# Fitting a minibinder to a HEAT repeat surface

A mostly helical protein surface poses a mixed chemical problem: a partner has to cover its nonpolar side chains without crowding them, and without stranding nearby charges away from water. The target here was a HEAT repeat domain-containing protein from Enterobacteriaceae, possibly a single domain of it, and the binder was a 78-residue minibinder.

Target sequence: MLSEIVDRLIALTKEREPSVVIAAALALGEGAPDTSDVVECLMSLTENSEPLIKSAGATALGRLYRRRR

Starting design: SSDELDDLEELSILLKVALLIAEILRNYNKMKGSKSKKSKKKAKKKIKKAAKKAKKIIDKNPGNPYLQGLKEPIEAFL

In silico complex, binder last:
């Protein structure tokens, strides 16, 4: 249940449409657990050539680490 | 142009659902980490409320494949 929705969000960050990727990234940052899968996903977005996706990835990582529990 | 307005509306809807999913995830973690029966019940109520709101938005947007792909995982929290 929880892992299914997190996995679905991770899959959405792999989509071609930037608006989908951005929305999924921000949801992960705001609510997802601090697991290696989530961190690796968001880290890869910070390497994206698209500036808005890069920014969403960085924002989500900052939010994830600030949100300790 | 109307195409640009439609794109902005689509992004707004996706972000709204994304924030509701984030609320579900946060409260699920609170529920699992809480030792208080009162806090667990409160978190469960927030999860169900957010899931219902998200489902309503998804059902209003049947043509959005990304939202439809989120329907089944969200329904697990109802």
């Amino acid at each position: 249940m929880l892992s299914e929705i997190v996995d679905r969000l991770i899959a959405l960050t792999k989509e071609r449409e930037p608006s989908v990727v951005i929305a999924a990234a921000l949801a992960l940052g705001e609510g997802a657990p601090d697991t290696s899968d989530v961190v690796e996903c968001l880290m890869s977005l910070t390497e994206n050539s698209e500036p808005l996706i890069k920014s969403a990835g960085a924002t989500a990582l900052g939010r994830l680490y600030r949100r300790r529990r | 142009s109307s195409d640009e307005l439609d794109d902005l509306e689509e992004l707004s809807i996706l972000l709204k659902v994304a924030l509701l999913i984030a609320e579900i995830l946060r409260n699920y973690n609170k529920m699992k980490g809480s030792k208080s029966k009162k806090s667990k019940k409160k978190a469960k109520k927030k999860i169900k409320k957010a899931a219902k709101k998200a489902k309503k938005i998804i059902d209003k947007n049947p043509g959005n494949p990304y939202l439809q792909g989120l329907k089944e995982p969200i329904e697990a929290f109802l």

Every structure and binding outcome below came from computation, with nothing measured in the laboratory. A script chose the replacements, and each design was built on and compared with the best so far, called the current lead.

## The binder's first and third helices

The first design combined Leu15Tyr, Ala22Leu and Arg26Leu in helix 1. The starting binder had no reliable position on the target, so the old residues had no assignable contacts. Binding-wise, the variant was predicted to be impaired. It could not be placed reliably either, leaving no structural explanation, and the starting design remained the lead.

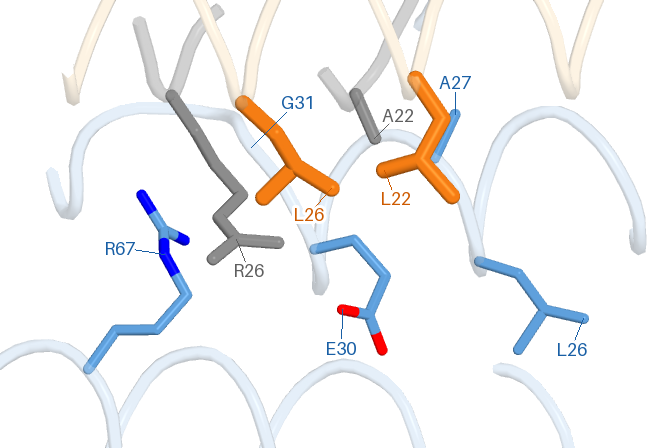
Ala22Leu and Arg26Leu, with old side chains in gray, new ones in orange, and target Leu26, Ala27, Glu30 and Gly31 in blue. These views use one predicted model apiece and draw its polar contacts as dashes; the discussion ignores those that don't recur across predictions.

The next design made Leu25His in helix 1 and Gly69Glu and Leu70Lys in helix 3, again with no known prior contacts. Edited this way, the binder was expected to bind less strongly. Trading two leucines for polar residues may have removed useful nonpolar surface, but the placement stayed too uncertain to tell.

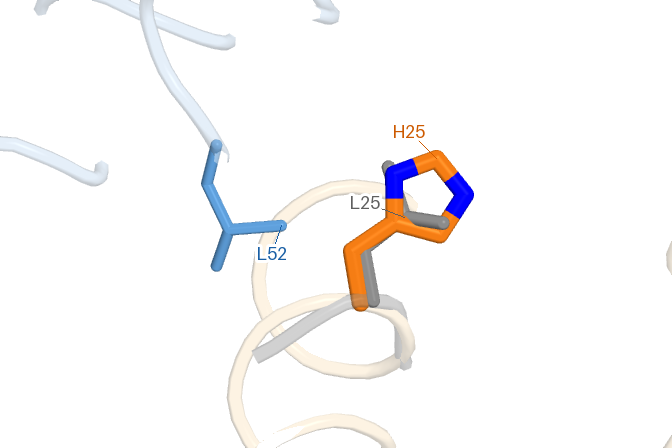
Leu25His near target Leu52, with the old binder laid onto the new pose.

Ala76Lys replaced a small helix 3 residue whose contacts were likewise unknown. Due to this replacement, the modelled interaction was reinforced, and the design became the current lead. The binder now took a definite position, with Lys76 lying against target Glu4 and forming a salt bridge to it. That charge pair, which alanine could not make, probably helped select one docking arrangement.

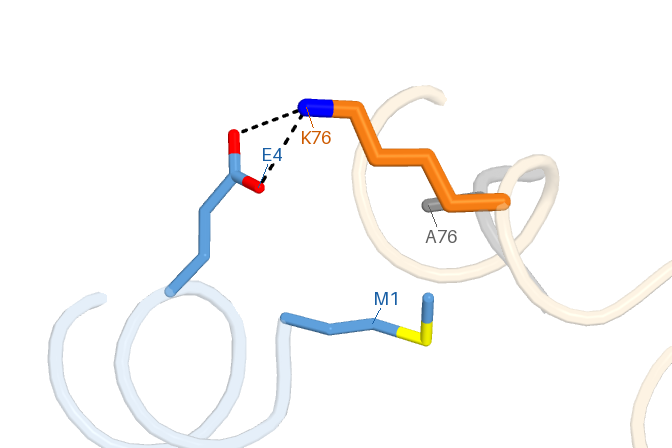
Ala76Lys with target Met1 and Glu4.

Leu70Tyr changed a helix 3 leucine that rested on target Leu12. The computed interface was likely worse than that of the current lead. The binder lost its well-defined placement, perhaps because a larger, rigid ring with a hydroxyl did not fit where two leucines had met.

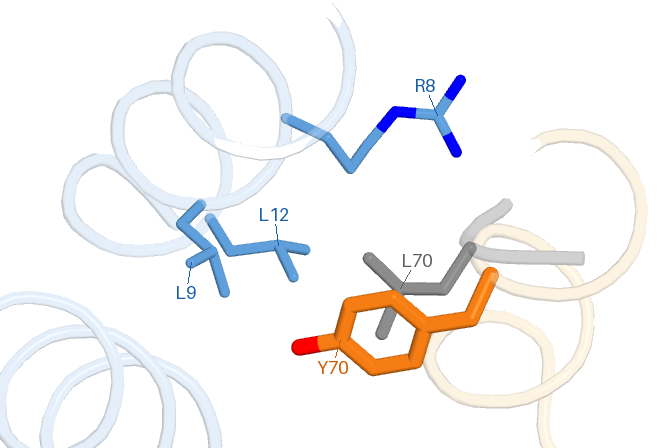
Leu70Tyr with target Arg8, Leu9 and Leu12.

## Around target Leu2 and Gly31

Leu25Met altered a helix 1 residue that touched target Leu2, Val6 and Gly31. Following the replacement, predicted binding was enhanced, and Met25 was carried forward. It kept target Leu2 and Gly31, gave up Val6, and added Ile5, Leu9 and Ala32. Methionine is longer than leucine, unbranched and flexible, which plausibly let it thread across more of this nonpolar patch.

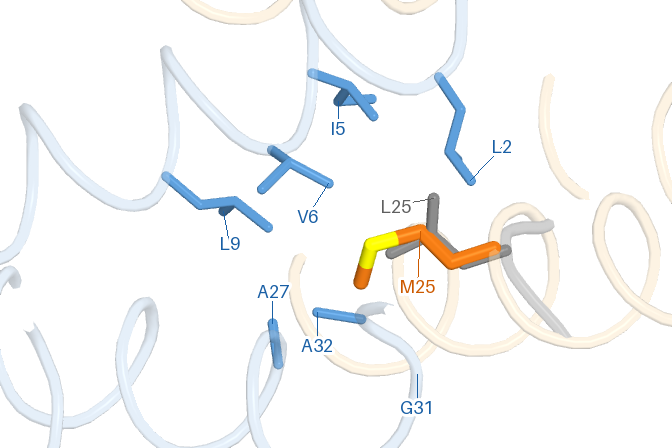
Leu25Met among target Leu2, Ile5, Val6, Leu9, Gly31 and Ala32.

Asp6Ser and Asn29Gln came together in helix 1. Asp6 had no consistent partner, while Asn29 only grazed target Leu2, Gly31 and Pro33. Predicted binding was greatly improved, and both replacements joined the lead. Ser6 made no lasting contact, but Gln29 settled against target Leu2 and Pro33 and hydrogen-bonded to the backbone of Gly31. Elsewhere, binder Ala18 gained target Ala27, binder Arg26 lost its salt bridge to target Glu30, and binder Phe77 left target Leu2. Glutamine's extra methylene probably brought its amide within reach of the backbone, although this design did not separate the two replacements.

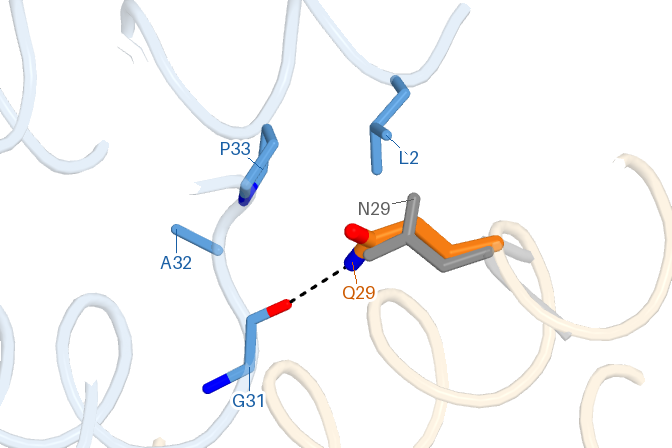
Asn29Gln with target Leu2, Gly31, Ala32 and Pro33.

Another design combined Ile21Val and Tyr28Phe in helix 1 with Phe77Leu in helix 3. Ile21 had touched target Ile5 and Leu9, Tyr28 target Leu2, and Phe77 target Met1 and Ile5. With these replacements, the binder was expected to hold less strongly, and none was kept. Phe28 added target Met1, but Val21 and Leu77 both lost target Ile5. Helix 1 gained contacts with target Leu26 and Ala27, while binder Gln29, Pro73 and Lys76 lost their packing against target Leu2, Ile5 and Glu4, respectively. Uncovering target Ile5 may have cost more than the new contacts repaid.

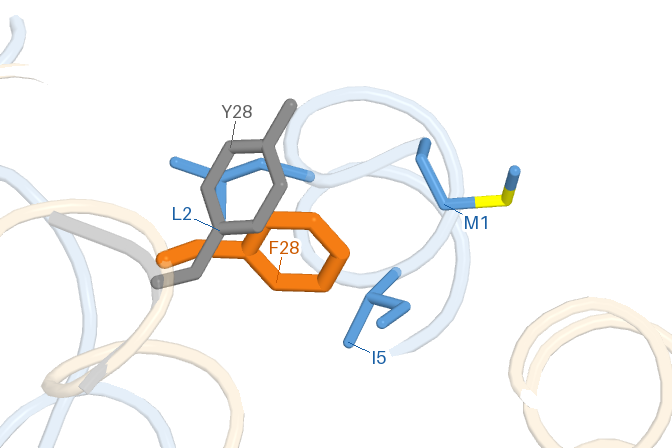
Tyr28Phe with target Met1, Leu2 and Ile5.

Met25Trp and Tyr28Val changed the methionine spanning target Leu2, Ile5, Leu9, Gly31 and Ala32, and the tyrosine beside target Leu2. The modelled interface was likely far worse than the current lead's. No dependable docking arrangement remained. Tryptophan's double ring may have been too bulky for the space, though the loss of tyrosine could also have contributed.

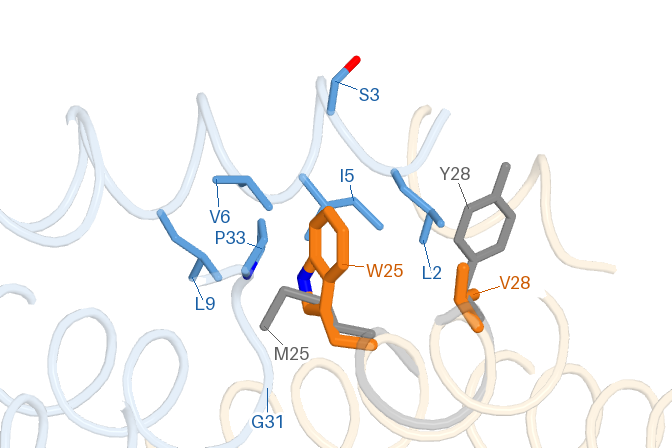
Met25Trp and Tyr28Val with target Leu2, Ile5, Val6, Leu9, Gly31 and Pro33.

Ala22Met and Met25Tyr replaced an alanine lying against target Glu30 and the same methionine, one helical turn away. Following these replacements, computed binding was sharply reduced. The binder again had no reliable placement. Both side chains had grown, so crowding was a reasonable explanation, but neither could be blamed alone.

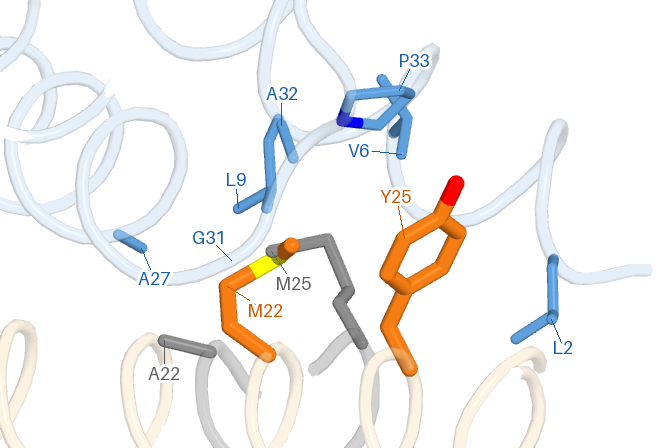
Met25Tyr and Ala22Met with target Leu2, Val6, Leu9, Ala27, Gly31 and Ala32.

Leu11Ala, Met25Ile and Gln29Asn were tried together. Leu11 had rested on target Ser19, Met25 had filled its nonpolar patch, and Gln29 had held the backbone of target Gly31. Binding-wise, this variant was predicted to be severely impaired. Ala11 only brushed target Ser19, Ile25 missed target Leu9 and Ala32, and Asn29 lost the hydrogen bond, barely reaching target Leu2 and Gly31. Binder Leu14 shifted from target Ser19 to Ala23, binder Ala22 took over target Ala27 from Ala18, and binder Arg26 regained its salt bridge. Shorter reach at positions 25 and 29 seemed the likeliest cause.

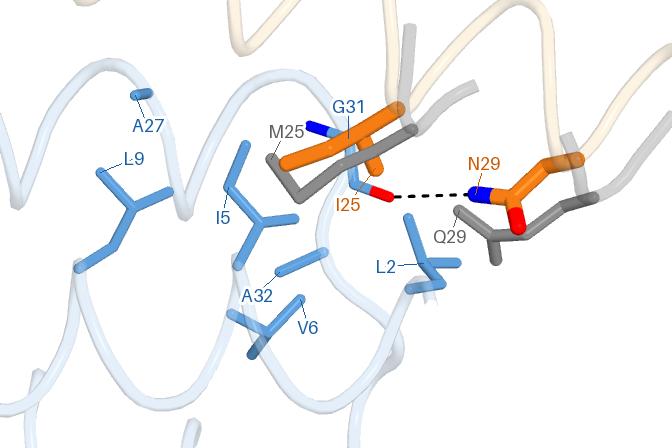
Met25Ile and Gln29Asn with target Leu2, Ile5, Leu9, Gly31 and Ala32.

Ala22Leu, on its own, replaced the alanine against target Glu30. So edited, the binder was expected to bind much less strongly. It could no longer be placed with confidence. This isolated result suggested that helix 1 approached the target too closely here to accommodate a large side chain, consistent with the earlier designs carrying leucine or methionine at this position.

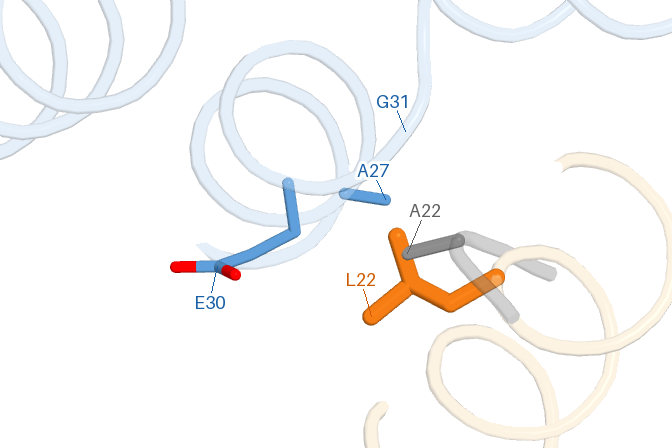
Ala22Leu with target Ala27, Glu30 and Gly31.

## The aromatic residues of helix 3

Phe77Ile replaced the ring lying on target Met1 and Ile5. Due to this replacement, the predicted interaction was undermined. Ile77 reached only target Met1, and binder Ile21 and Pro73 also lost target Ile5. Binder Lys76 stopped packing against target Glu4, while binder Glu72 came near that like charge. Phenylalanine may therefore have helped seat the whole region, a role that neither isoleucine nor the earlier leucine appeared to fill.

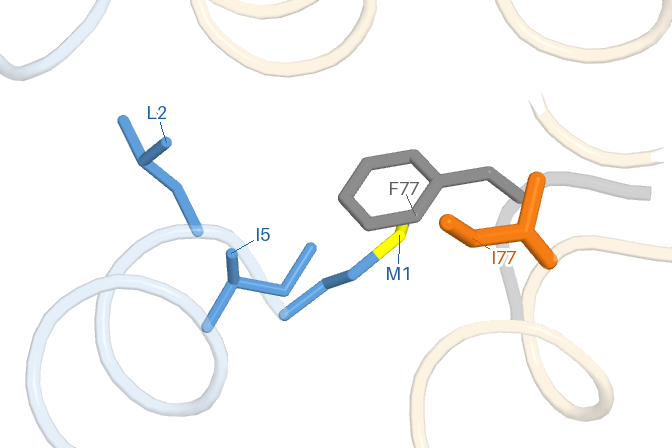
Phe77Ile with target Met1, Leu2 and Ile5.

Tyr66Leu changed a residue touching target Leu12, Glu15 and Val20. The computed interface was likely poorer than that of the current lead. Leu66 kept the two nonpolar partners but lost target Glu15, which sits in a loop. Hydrophobicity alone apparently did not substitute for tyrosine's length and polar tip.

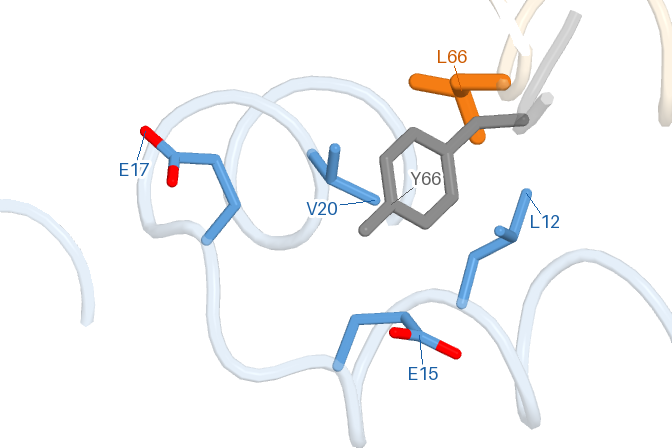
Tyr66Leu with target Leu12, Glu15, Glu17 and Val20.

Tyr28Val and Tyr66Asn replaced the helix 1 tyrosine on target Leu2 and the helix 3 tyrosine on target Leu12, Glu15 and Val20. Following the pair, modelled binding was reduced. Val28 still touched target Leu2, while Asn66, like leucine before it, missed target Glu15. Binder Ile21 also lost target Leu9, and binder Gln29 lost target Leu2. The smaller side chains probably loosened the packing, though their separate shares were unknown.

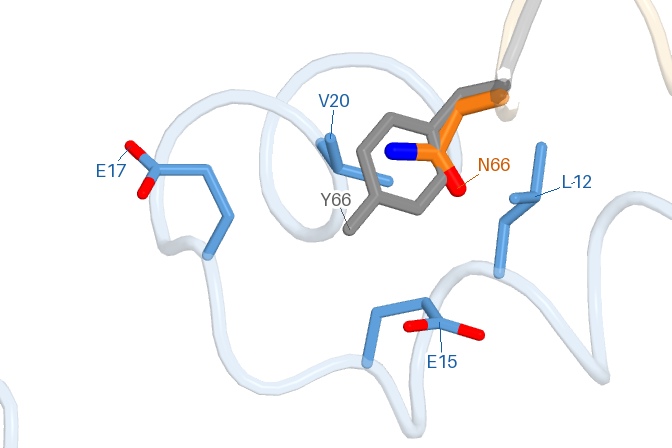
Tyr66Asn with target Leu12, Glu15, Glu17 and Val20.

## The edges of the interface

Gln29Phe replaced the glutamine that lay against target Leu2 and Pro33 and hydrogen-bonded to Gly31. In predicted binding, the variant was greatly impaired. Phe29 kept both packing partners but could not make the hydrogen bond, and binder Ile21 lost target Ile5. This pointed to the amide as an important part of glutamine's contribution, although the ring's bulk may also have disturbed the fit.

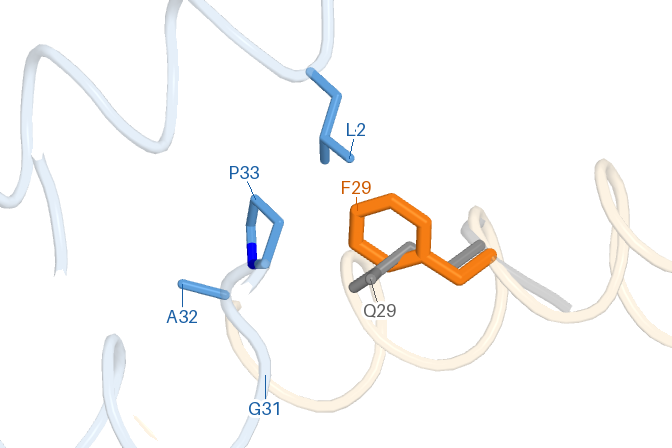
Gln29Phe with target Leu2, Gly31, Ala32 and Pro33.

Leu11Ala and Leu14Tyr in helix 1 were combined with Gly69Ser in helix 3. Leu11 had touched target Ser19, Leu14 had touched target Ser19 and Val20, and Gly69 had grazed target Arg8. With these replacements, the binder was expected to bind more strongly, and all three entered the lead. Ala11 barely reached target Ser19, Tyr14 kept leucine's partners, and Ser69 made a backbone hydrogen bond with target Arg8. That bond or the broader ring could have accounted for the gain, but neither was isolated. Leu11Ala was at least tolerable here, suggesting that the earlier design containing it had suffered mainly at positions 25 and 29.

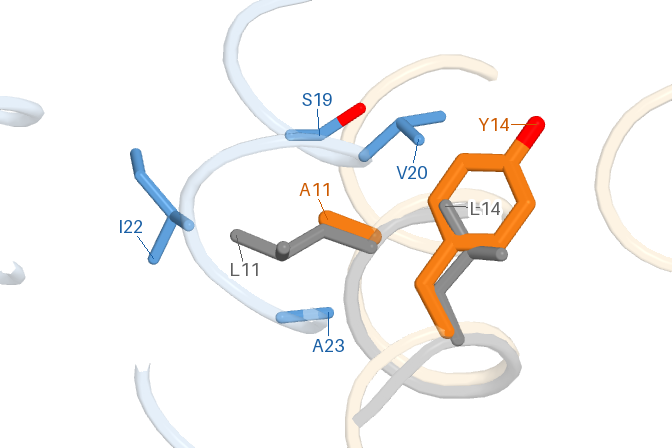
Leu14Tyr and Leu11Ala with target Ser19, Val20, Ile22 and Ala23.

Asp3Leu and Lys32Met replaced two charged helix 1 residues with no persistent target contacts. The modelled interaction was essentially undisturbed, and the current lead was retained. Neither new side chain engaged the target, which probably explained why the added nonpolar surface made little difference.

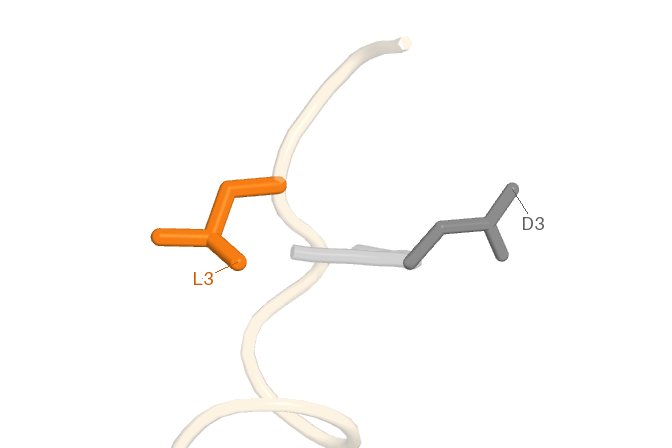
Asp3Leu with the old binder laid onto the new pose and no target residue close enough to draw.

## The whole interface

The best design overall carried Asp6Ser, Leu11Ala, Leu14Tyr, Leu25Met, Asn29Gln, Gly69Ser and Ala76Lys. It was predicted to bind far better than the starting design, and its interface was modelled with confidence.

Final design: SSDELSDLEEASIYLKVALLIAEIMRNYQKMKGSKSKKSKKKAKKKIKKAAKKAKKIIDKNPGNPYLQSLKEPIEKFL

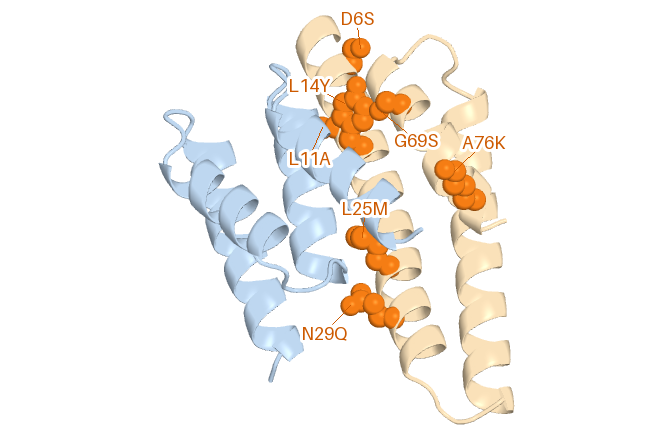
The final complex, with the target in pale blue, the binder in pale orange, and side chains that differ from the start as orange spheres.

On binder helix 1, the predictions favored side chains matched to the available space: a small alanine at 22 against target Glu30, a flexible methionine at 25 across target Leu2, Ile5 and Leu9, and a glutamine at 29 long enough to hydrogen-bond to the backbone of target Gly31. Binder Ile21 and Tyr28 extended the nonpolar cover, while Tyr14, Leu15 and Ala18 lined the target helix from Ser19 to Ala27. Binder Arg26 paired with target Glu30 in the final model, although that salt bridge had come and gone without tracking the outcomes.

On helix 3, they favored tyrosine at 66 reaching toward target Glu15, leucine at 70 on target Leu12, a positively charged lysine at 76 opposite target Glu4, and phenylalanine at 77 over target Met1 and Ile5. Binder Ser69 and Pro73 added contacts with target Arg8.

Single replacements argued against extra bulk at binder positions 22 and 70, a nonpolar ring at 29, and smaller aliphatic residues at 66 and 77. Combined replacements argued, less directly, against rings or isoleucine at 25. Overall, the predictions favored keeping target Ile5 covered and the nonpolar center uncrowded, with polar groups reaching their partners at its rim.